# Nanobody binder to a Burkholderia lipase family protein: replacement trials

The binder covers a patch of the target made of a short helical stretch and the loops on either side of it. The patch is mixed in character: leucines, a proline and alanines give it a greasy centre, while arginines and a histidine add polar and positively charged spots. The target is a lipase family protein from Burkholderia, and the sequence used may be only one domain of it. The binder is a nanobody, a single antibody domain that reaches its target mainly through three loops, CDR1, CDR2 and CDR3.

Target sequence: MTLVGHSLGAALAICAAAALTSAGRAPAAVYGFEPPRVAAGPRLGLLLAAVQINLFKNGNDVVPDVPLGWRHVALLTHIGVPALPFPNVEDHAIDRVIAALAPSTLGSTK

Starting binder sequence: QVQLQESGGGLVQAGGSLRLSCAASGSISSDAVMGWYRQAPGKQRELVAAILSEGLKRYANSVKGRFTISRDNAANTVYLQMNSLKPEDTAVYYCNVDDEDGSGGLYDYWGQGTQVTVSS

Computed backbone of the complex, before any changes:
Amino acid sequence: MTLVGHSLGAALAICAAAALTSAGRAPAAVYGFEPPRVAAGPRLGLLLAAVQINLFKNGNDVVPDVPLGWRHVALLTHIGVPALPFPNVEDHAIDRVIAALAPSTLGSTK
Amino acid sequence: QVQLQESGGGLVQAGGSLRLSCAASGSISSDAVMGWYRQAPGKQRELVAAILSEGLKRYANSVKGRFTISRDNAANTVYLQMNSLKPEDTAVYYCNVDDEDGSGGLYDYWGQGTQVTVSS
Repeated sequence: MTLVGHSLGAALAICAAAALTSAGRAPAAVYGFEPPRVAAGPRLGLLLAAVQINLFKNGNDVVPDVPLGWRHVALLTHIGVPALPFPNVEDHAIDRVIAALAPSTLGSTK
Repeated sequence: QVQLQESGGGLVQAGGSLRLSCAASGSISSDAVMGWYRQAPGKQRELVAAILSEGLKRYANSVKGRFTISRDNAANTVYLQMNSLKPEDTAVYYCNVDDEDGSGGLYDYWGQGTQVTVSS
């Protein structure tokens, strides 16, 4: 089973992965797009250490930078071209995320 | 910048033991997760064990009861004691440190790997 979410849905997918893992039913993978930070400390990352977690941040979307003092459970893959040279919410929009995931765009973000 | 130095791999007969060590050079935070992963030929890399500085540990089900992870926080060194080794444990073992950058991002550091070969 693979869990997928965008924005708050990505945060919920990570929380669902934690619940499933604790129940002995860990998902095969998680895909999170523009997730806010969901971990207050390192224990959630430890719990999910065996789960394949793929997190994406488009451009300079501000959502993956909050809440301050919290962390992500996996590395972010940076995609897309920033709409602005500073943190913003324009890069959060799902249509811009979908455009940034196009095969040619993924090849160019390296 | 963190660099990881692994040691302790080798060839051993089934039922034998090995002890892996990995020292991290540079700064790691007190919240860093240190651990071991392994990858056998033709398979995906999988968690073996991970440990927090506070001592909380997680093991893969296939190694529970046989492997013990431990950590020396003062030396930034993680150990994996591997007992009752089986041919299925044959893999390249990688040391891993997941740490944060103070702004909530993660840094993921990997060793070059050490070969463990368990002969029947």

Numbering is sequential along each chain as shown, not an antibody scheme. The binding effects described here are plausible but remain predictions: structures and outcomes alike were computed, not measured.

In the starting model, the binder's CDR2 lay along the target's helical stretch. Leu52 and Leu56 packed against the target's Arg43 and Leu46, Leu52 also reached Pro42, and Glu54 formed a salt bridge with Arg43. From CDR1, Asp31 paired with the target's Arg71. In CDR3, Glu100 also paired with Arg71, while Leu106 and Asp108 packed along the loop from His72 to Leu75. Two framework residues, Tyr37 and Leu47, met the target around Ala49 and Ala50. Each trial below was compared with the incumbent, the best design up to that point.

Trial 1. The replacements were R58N in CDR2 with S103D and G105R in CDR3. Predicted affinity for the combined variant went up, so all three were carried forward. Arg58 had packed on the target's Leu46 and Leu47, and its side chain had hydrogen-bonded to the backbone of Leu47. Asn58 packed on Leu46 alone and bonded to that residue's backbone instead. Residue 103 kept its backbone hydrogen bond to the target's Arg37. Arg105 came near the target's Asp65, an opposite charge that may have helped slightly, but the trial cannot divide the credit among the three.

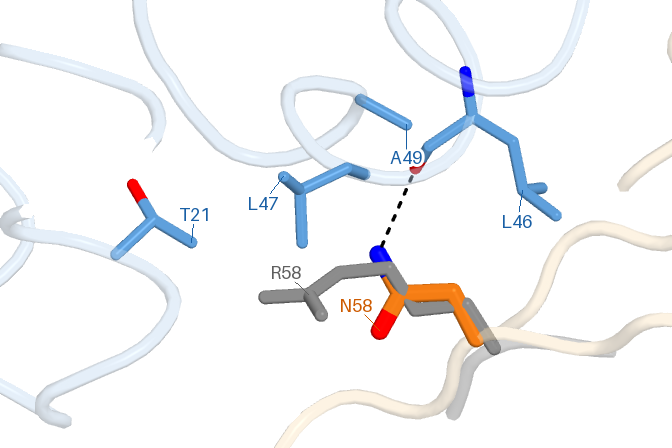
Close-up of R58N, with the old side chain in gray, the new one in orange and the target's Thr21, Leu46, Leu47 and Ala49 in blue. Throughout, dashed lines are the polar contacts of just the one model drawn; the text follows the consensus of the predictions, so the two can differ.

Trial 2. The replacement was D31N in CDR1. Here's the takeaway for D31N: predicted binding held about steady, and the incumbent kept Asp31. Asp31 had packed on the target's Pro42 and Arg71 and formed a salt bridge with Arg71. Asn31 has no charge, so the salt bridge went. It still packed on Pro42, and its backbone now hydrogen-bonded to Arg71, which may have made up for the loss. Elsewhere, the binder's Leu106 no longer packed on the target's Val73.

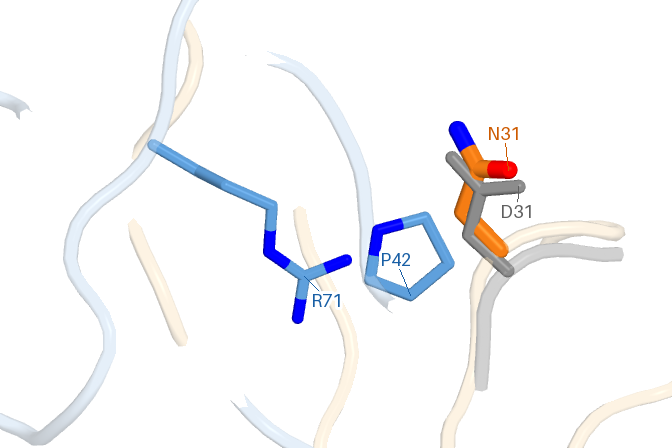
Close-up of D31N beside the target's Pro42 and Arg71.

Trial 3. The replacement was E100T in CDR3. Binding strength for the E100T variant seemed, by prediction, higher than for the incumbent, and Thr100 was carried forward. In the incumbent, Glu100 packed on the target's Arg71 but no longer showed the salt bridge seen in the starting model. Thr100, smaller and uncharged, still packed on Arg71. Nearby, the binder's Leu106 gave up the target's His72 and Val73 and gained Leu75. These contacts do not clearly explain the gain; they show only that an acid was not needed here.

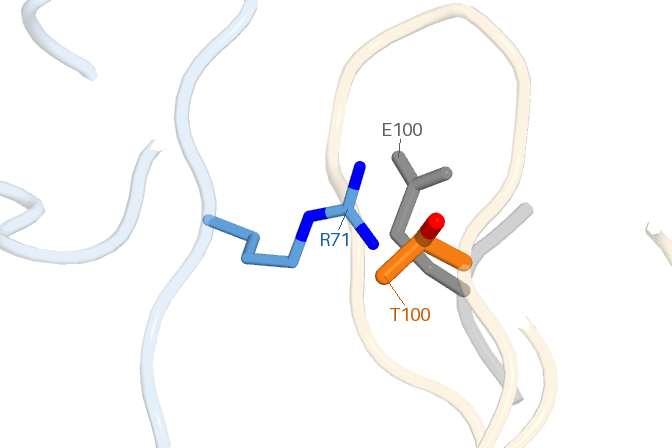
Close-up of E100T beside the target's Arg71.

Trial 4. The replacement was L56K in CDR2. Predicted binding after L56K was far worse than that of the incumbent, which kept Leu56. Leu56 had packed on the target's Arg43 and Leu46. With Lys56 the model could not settle on a reliable arrangement, so no new contacts can be read. A likely reason is charge: lysine put a positive group beside positive Arg43 and greasy Leu46, where an apolar side chain had fitted.

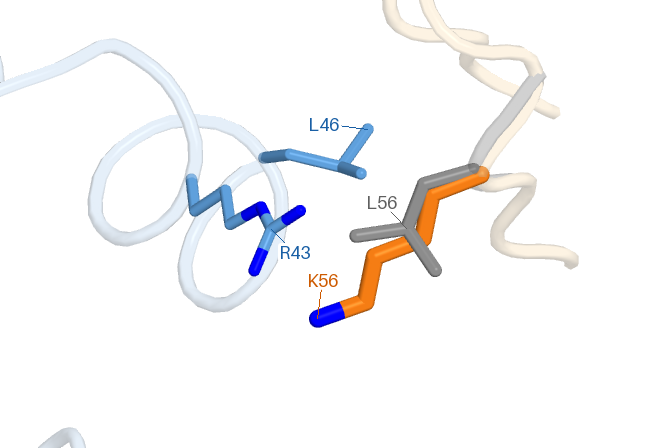
Close-up of L56K, laid onto the earlier design's pose, beside the target's Arg43 and Leu46.

Trial 5. The replacement was I51R in CDR2. Predicted affinity for the I51R variant went down by a large margin, and Ile51 stayed. Ile51 had made only light contact with the target's Leu46. The model gave no dependable placement for the binder carrying Arg51. A long, charged side chain next to an apolar leucine is a plausible cause, though the slight original contact does not by itself account for so large a drop.

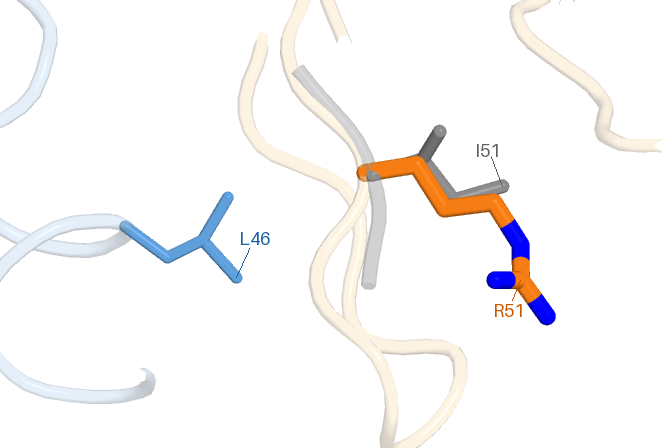
Close-up of I51R, laid onto the earlier design's pose, beside the target's Leu46.

Trial 6. The replacement was I51M in CDR2. Here's the takeaway for I51M: predicted binding held about steady, and the incumbent was unchanged. Met51 brushed the target's Leu46 much as Ile51 had. Both side chains are apolar and similar in size, which probably explains why so little changed.

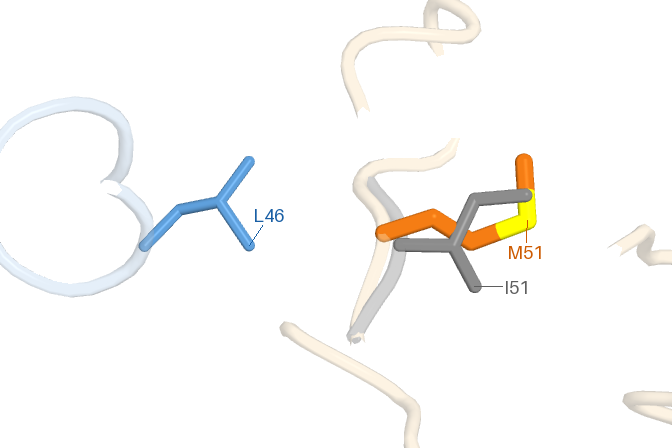
Close-up of I51M beside the target's Leu46.

Trial 7. The replacement was G104D in CDR3. Binding strength for the G104D variant seemed, by prediction, lower than for the incumbent, so Gly104 stayed. Gly104 had sat lightly against the target's Arg37, Trp70 and Arg71. Asp104 packed on the target's Gly69 instead, and the neighbouring Asp103 lost its backbone hydrogen bond to Arg37. That lost bond may account for part of the decline. An acid placed near two arginines did not pay off here.

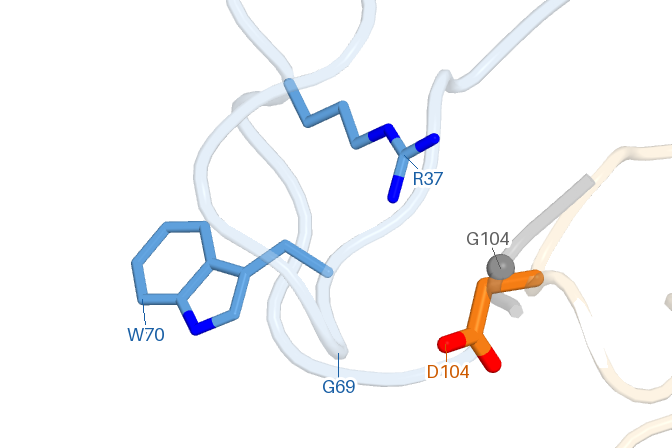
Close-up of G104D beside the target's Arg37, Gly69 and Trp70.

Trial 8. The replacement was N58V in CDR2. Predicted binding after N58V was far worse than that of the incumbent, which kept Asn58. The side chain of Asn58 had hydrogen-bonded to the backbone of the target's Leu46 while also packing on that residue. Valine can pack, but its side chain cannot hydrogen-bond, and that missing bond is the likeliest reason for the drop. The variant's pose was too uncertain to show what replaced it.

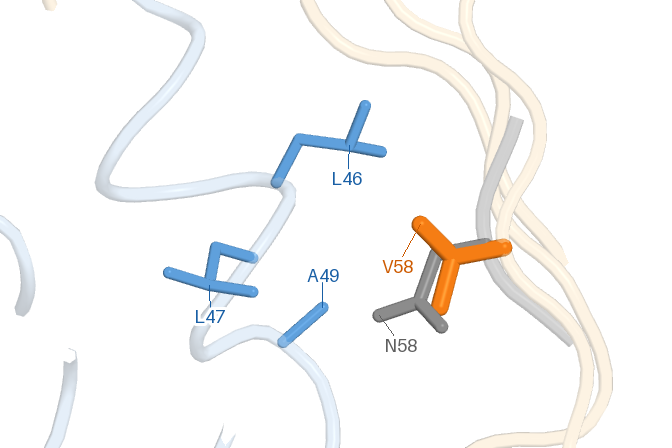
Close-up of N58V, laid onto the earlier design's pose, beside the target's Leu46, Leu47 and Ala49.

Trial 9. The replacements were I51Y in CDR2 with G104Y and D108M in CDR3. Predicted affinity for the triple variant went down sharply, and none of the three was kept. Ile51 had touched the target's Leu46 lightly, Gly104 had rested near Arg37, Trp70 and Arg71, and Asp108 had packed on Leu75. No trustworthy pose emerged for the variant. Two bulky tyrosines, one of them in place of a glycine, may have been hard to fit, but the trial cannot say which replacement did the damage.

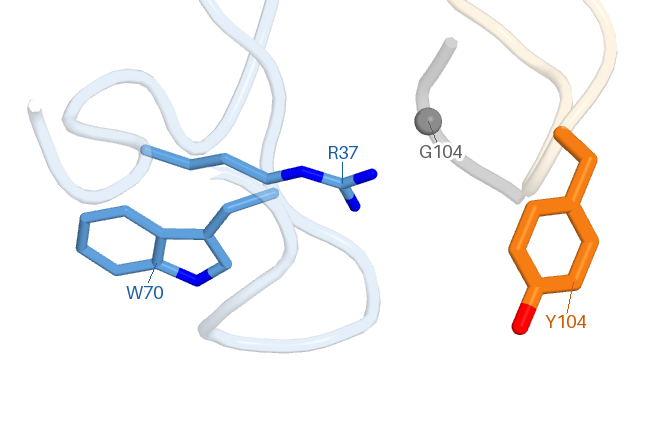
Close-up of G104Y, laid onto the earlier design's pose, beside the target's Arg37 and Trp70.

Trial 10. The replacement was V33I in CDR1. Here's the takeaway for V33I: predicted binding improved, and Ile33 was carried forward. Val33 had only grazed the target's Pro42 and Leu46. Ile33 packed firmly on both and on Gly45 as well. The slightly larger apolar side chain probably filled space that valine had left open against this greasy part of the helix.

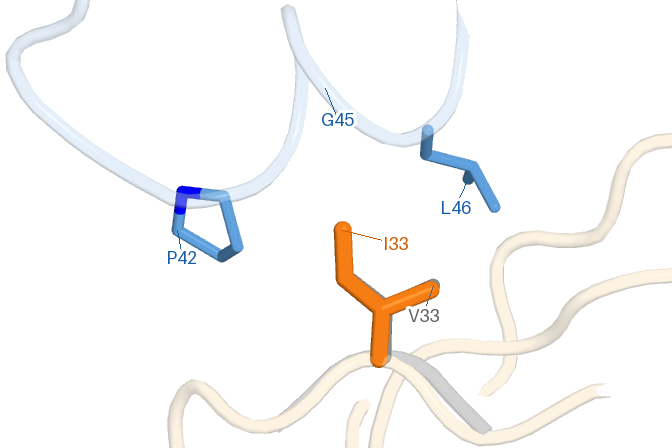
Close-up of V33I beside the target's Pro42, Gly45 and Leu46.

Trial 11. The replacement was E54D in CDR2. Binding strength for the E54D variant seemed, by prediction, about level with the incumbent, which kept Glu54. Both acids formed a salt bridge with the target's Arg43, and that shared negative charge probably explains the similar result. The shorter aspartate brought one change elsewhere: the binder's Ile33 no longer packed on the target's Pro42.

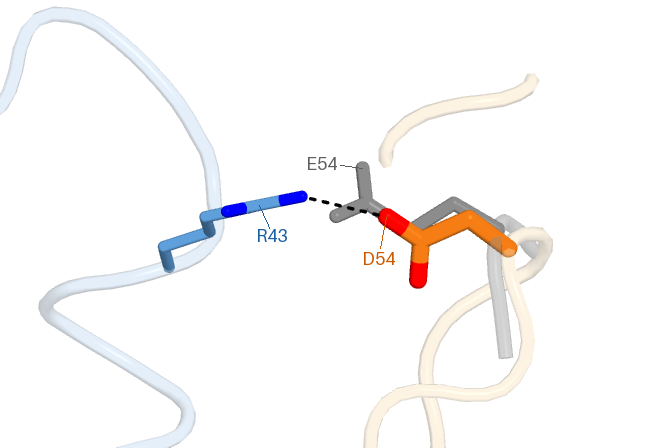
Close-up of E54D beside the target's Arg43.

Trial 12. The replacement was K57T in CDR2. Predicted binding after K57T was about on par with that of the incumbent, and Lys57 stayed. Lys57 had made only passing contact with the target's Leu46, and Thr57 did the same. With so little contact on either side of the change, the position probably contributes little.

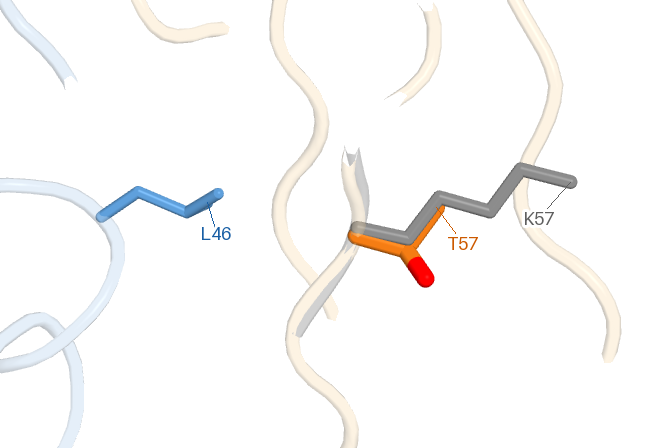
Close-up of K57T beside the target's Leu46.

Trial 13. The replacement was A50W in CDR2. Predicted affinity for the A50W variant went down steeply, and Ala50 stayed. Ala50 had touched the target's Leu46 only lightly. Tryptophan is far larger, and the likely problem is that there was no room for it between binder and target. The model could not place this variant with confidence, so the clash is inferred rather than seen.

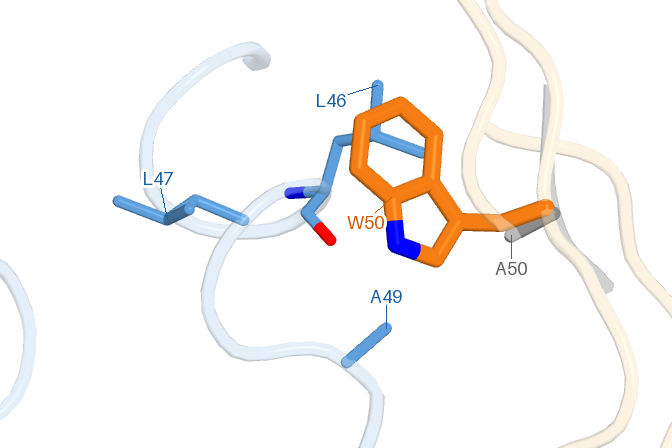
Close-up of A50W, laid onto the earlier design's pose, beside the target's Leu46, Leu47 and Ala49.

Trial 14. The replacement was S29T in CDR1. Here's the takeaway for S29T: predicted binding held about steady, and Ser29 stayed. Neither Ser29 nor Thr29 made a lasting contact with the target. The two side chains are also alike in polarity, so a flat result is unsurprising.

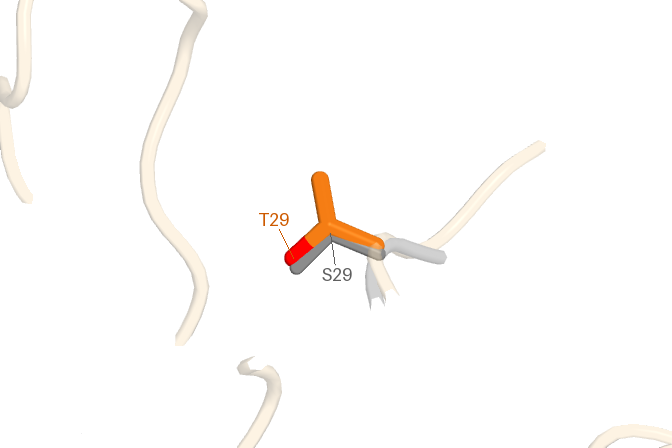
Close-up of S29T, with no target residue close enough to be drawn.

Trial 15. The replacement was A50I in CDR2. Binding strength for the A50I variant seemed, by prediction, far lower than for the incumbent, so Ala50 stayed again. The starting point was the same light touch on the target's Leu46, and again no reliable pose was found. Isoleucine is apolar and much smaller than tryptophan, yet still bulkier than alanine, which suggests that size was the obstacle.

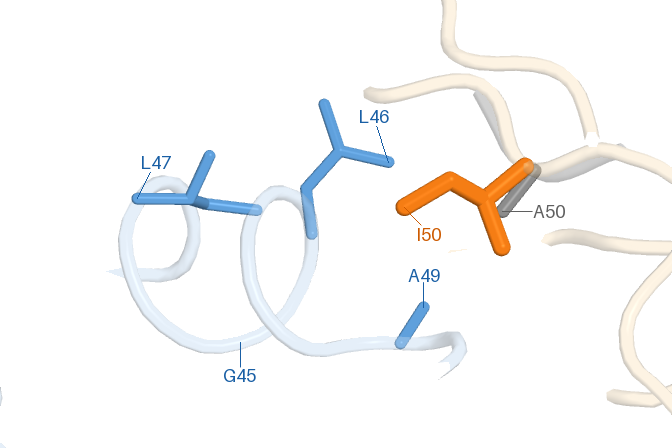
Close-up of A50I, laid onto the earlier design's pose, beside the target's Gly45, Leu46, Leu47 and Ala49.

Trial 16. The replacements were D31F in CDR1, N58D in CDR2 and D108E in CDR3. Predicted binding after this triple change was far worse than that of the incumbent, and none was kept. Asp31 had packed on the target's Pro42, Asn58 had packed on Leu46 and bonded to its backbone, and Asp108 had packed on Leu75. The variant had no dependable pose, and the contacts do not reveal which change was to blame.

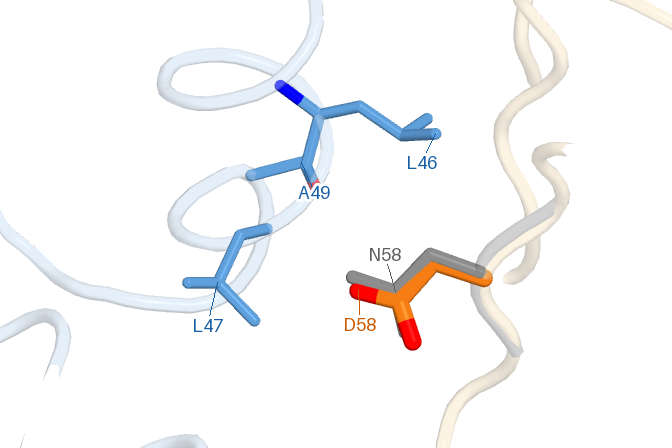
Close-up of N58D, laid onto the earlier design's pose, beside the target's Leu46, Leu47 and Ala49.

The overall best was therefore the incumbent set in trial 10, carrying R58N, S103D, G105R, E100T and V33I. Its predicted binding was far better than that of the starting design, though the model was only moderately confident in its interface.

Final binder sequence: QVQLQESGGGLVQAGGSLRLSCAASGSISSDAIMGWYRQAPGKQRELVAAILSEGLKNYANSVKGRFTISRDNAANTVYLQMNSLKPEDTAVYYCNVDDTDGDGRLYDYWGQGTQVTVSS

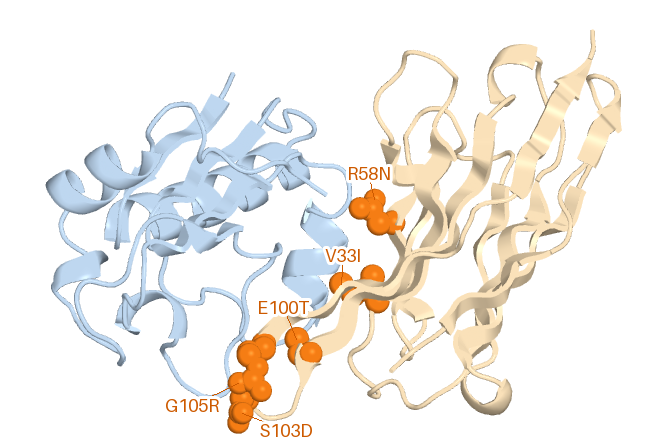
The whole final complex, with the target in pale blue, the binder in pale orange and the side chains that differ from the start as orange spheres.

What this target wants from a binder

The predictions favor an apolar core set against the target's Pro42 to Leu46. Position 33 did better with isoleucine than with valine, and position 56 favored leucine over lysine. Position 51 accepted isoleucine or methionine but not arginine. Position 50 favored alanine, since both larger side chains tried there were predicted to be costly.

Around that core, polar groups need a partner. Position 54 favored an acid facing Arg43, and either length served. Position 58 favored asparagine, which can bond to the helix backbone, over valine; aspartate remains unresolved because it was tried only in a group. Near Arg71, charge mattered less than might be expected: asparagine matched aspartate at position 31, and threonine beat glutamate at position 100. At position 104, glycine was favored over aspartate, while tyrosine was tested only alongside other changes. Positions 29 and 57 tolerated the replacements tried and seem to matter little.

Leu52, Leu106, Tyr37 and Leu47 also carry contacts in the final model, but they were never varied, so their importance is inferred. Asp108 was changed only in groups that fared badly, so its own role is open. On these predictions, the things to avoid are added bulk at position 50, positive charge at positions 51 and 56, and the loss of hydrogen-bonding ability at position 58.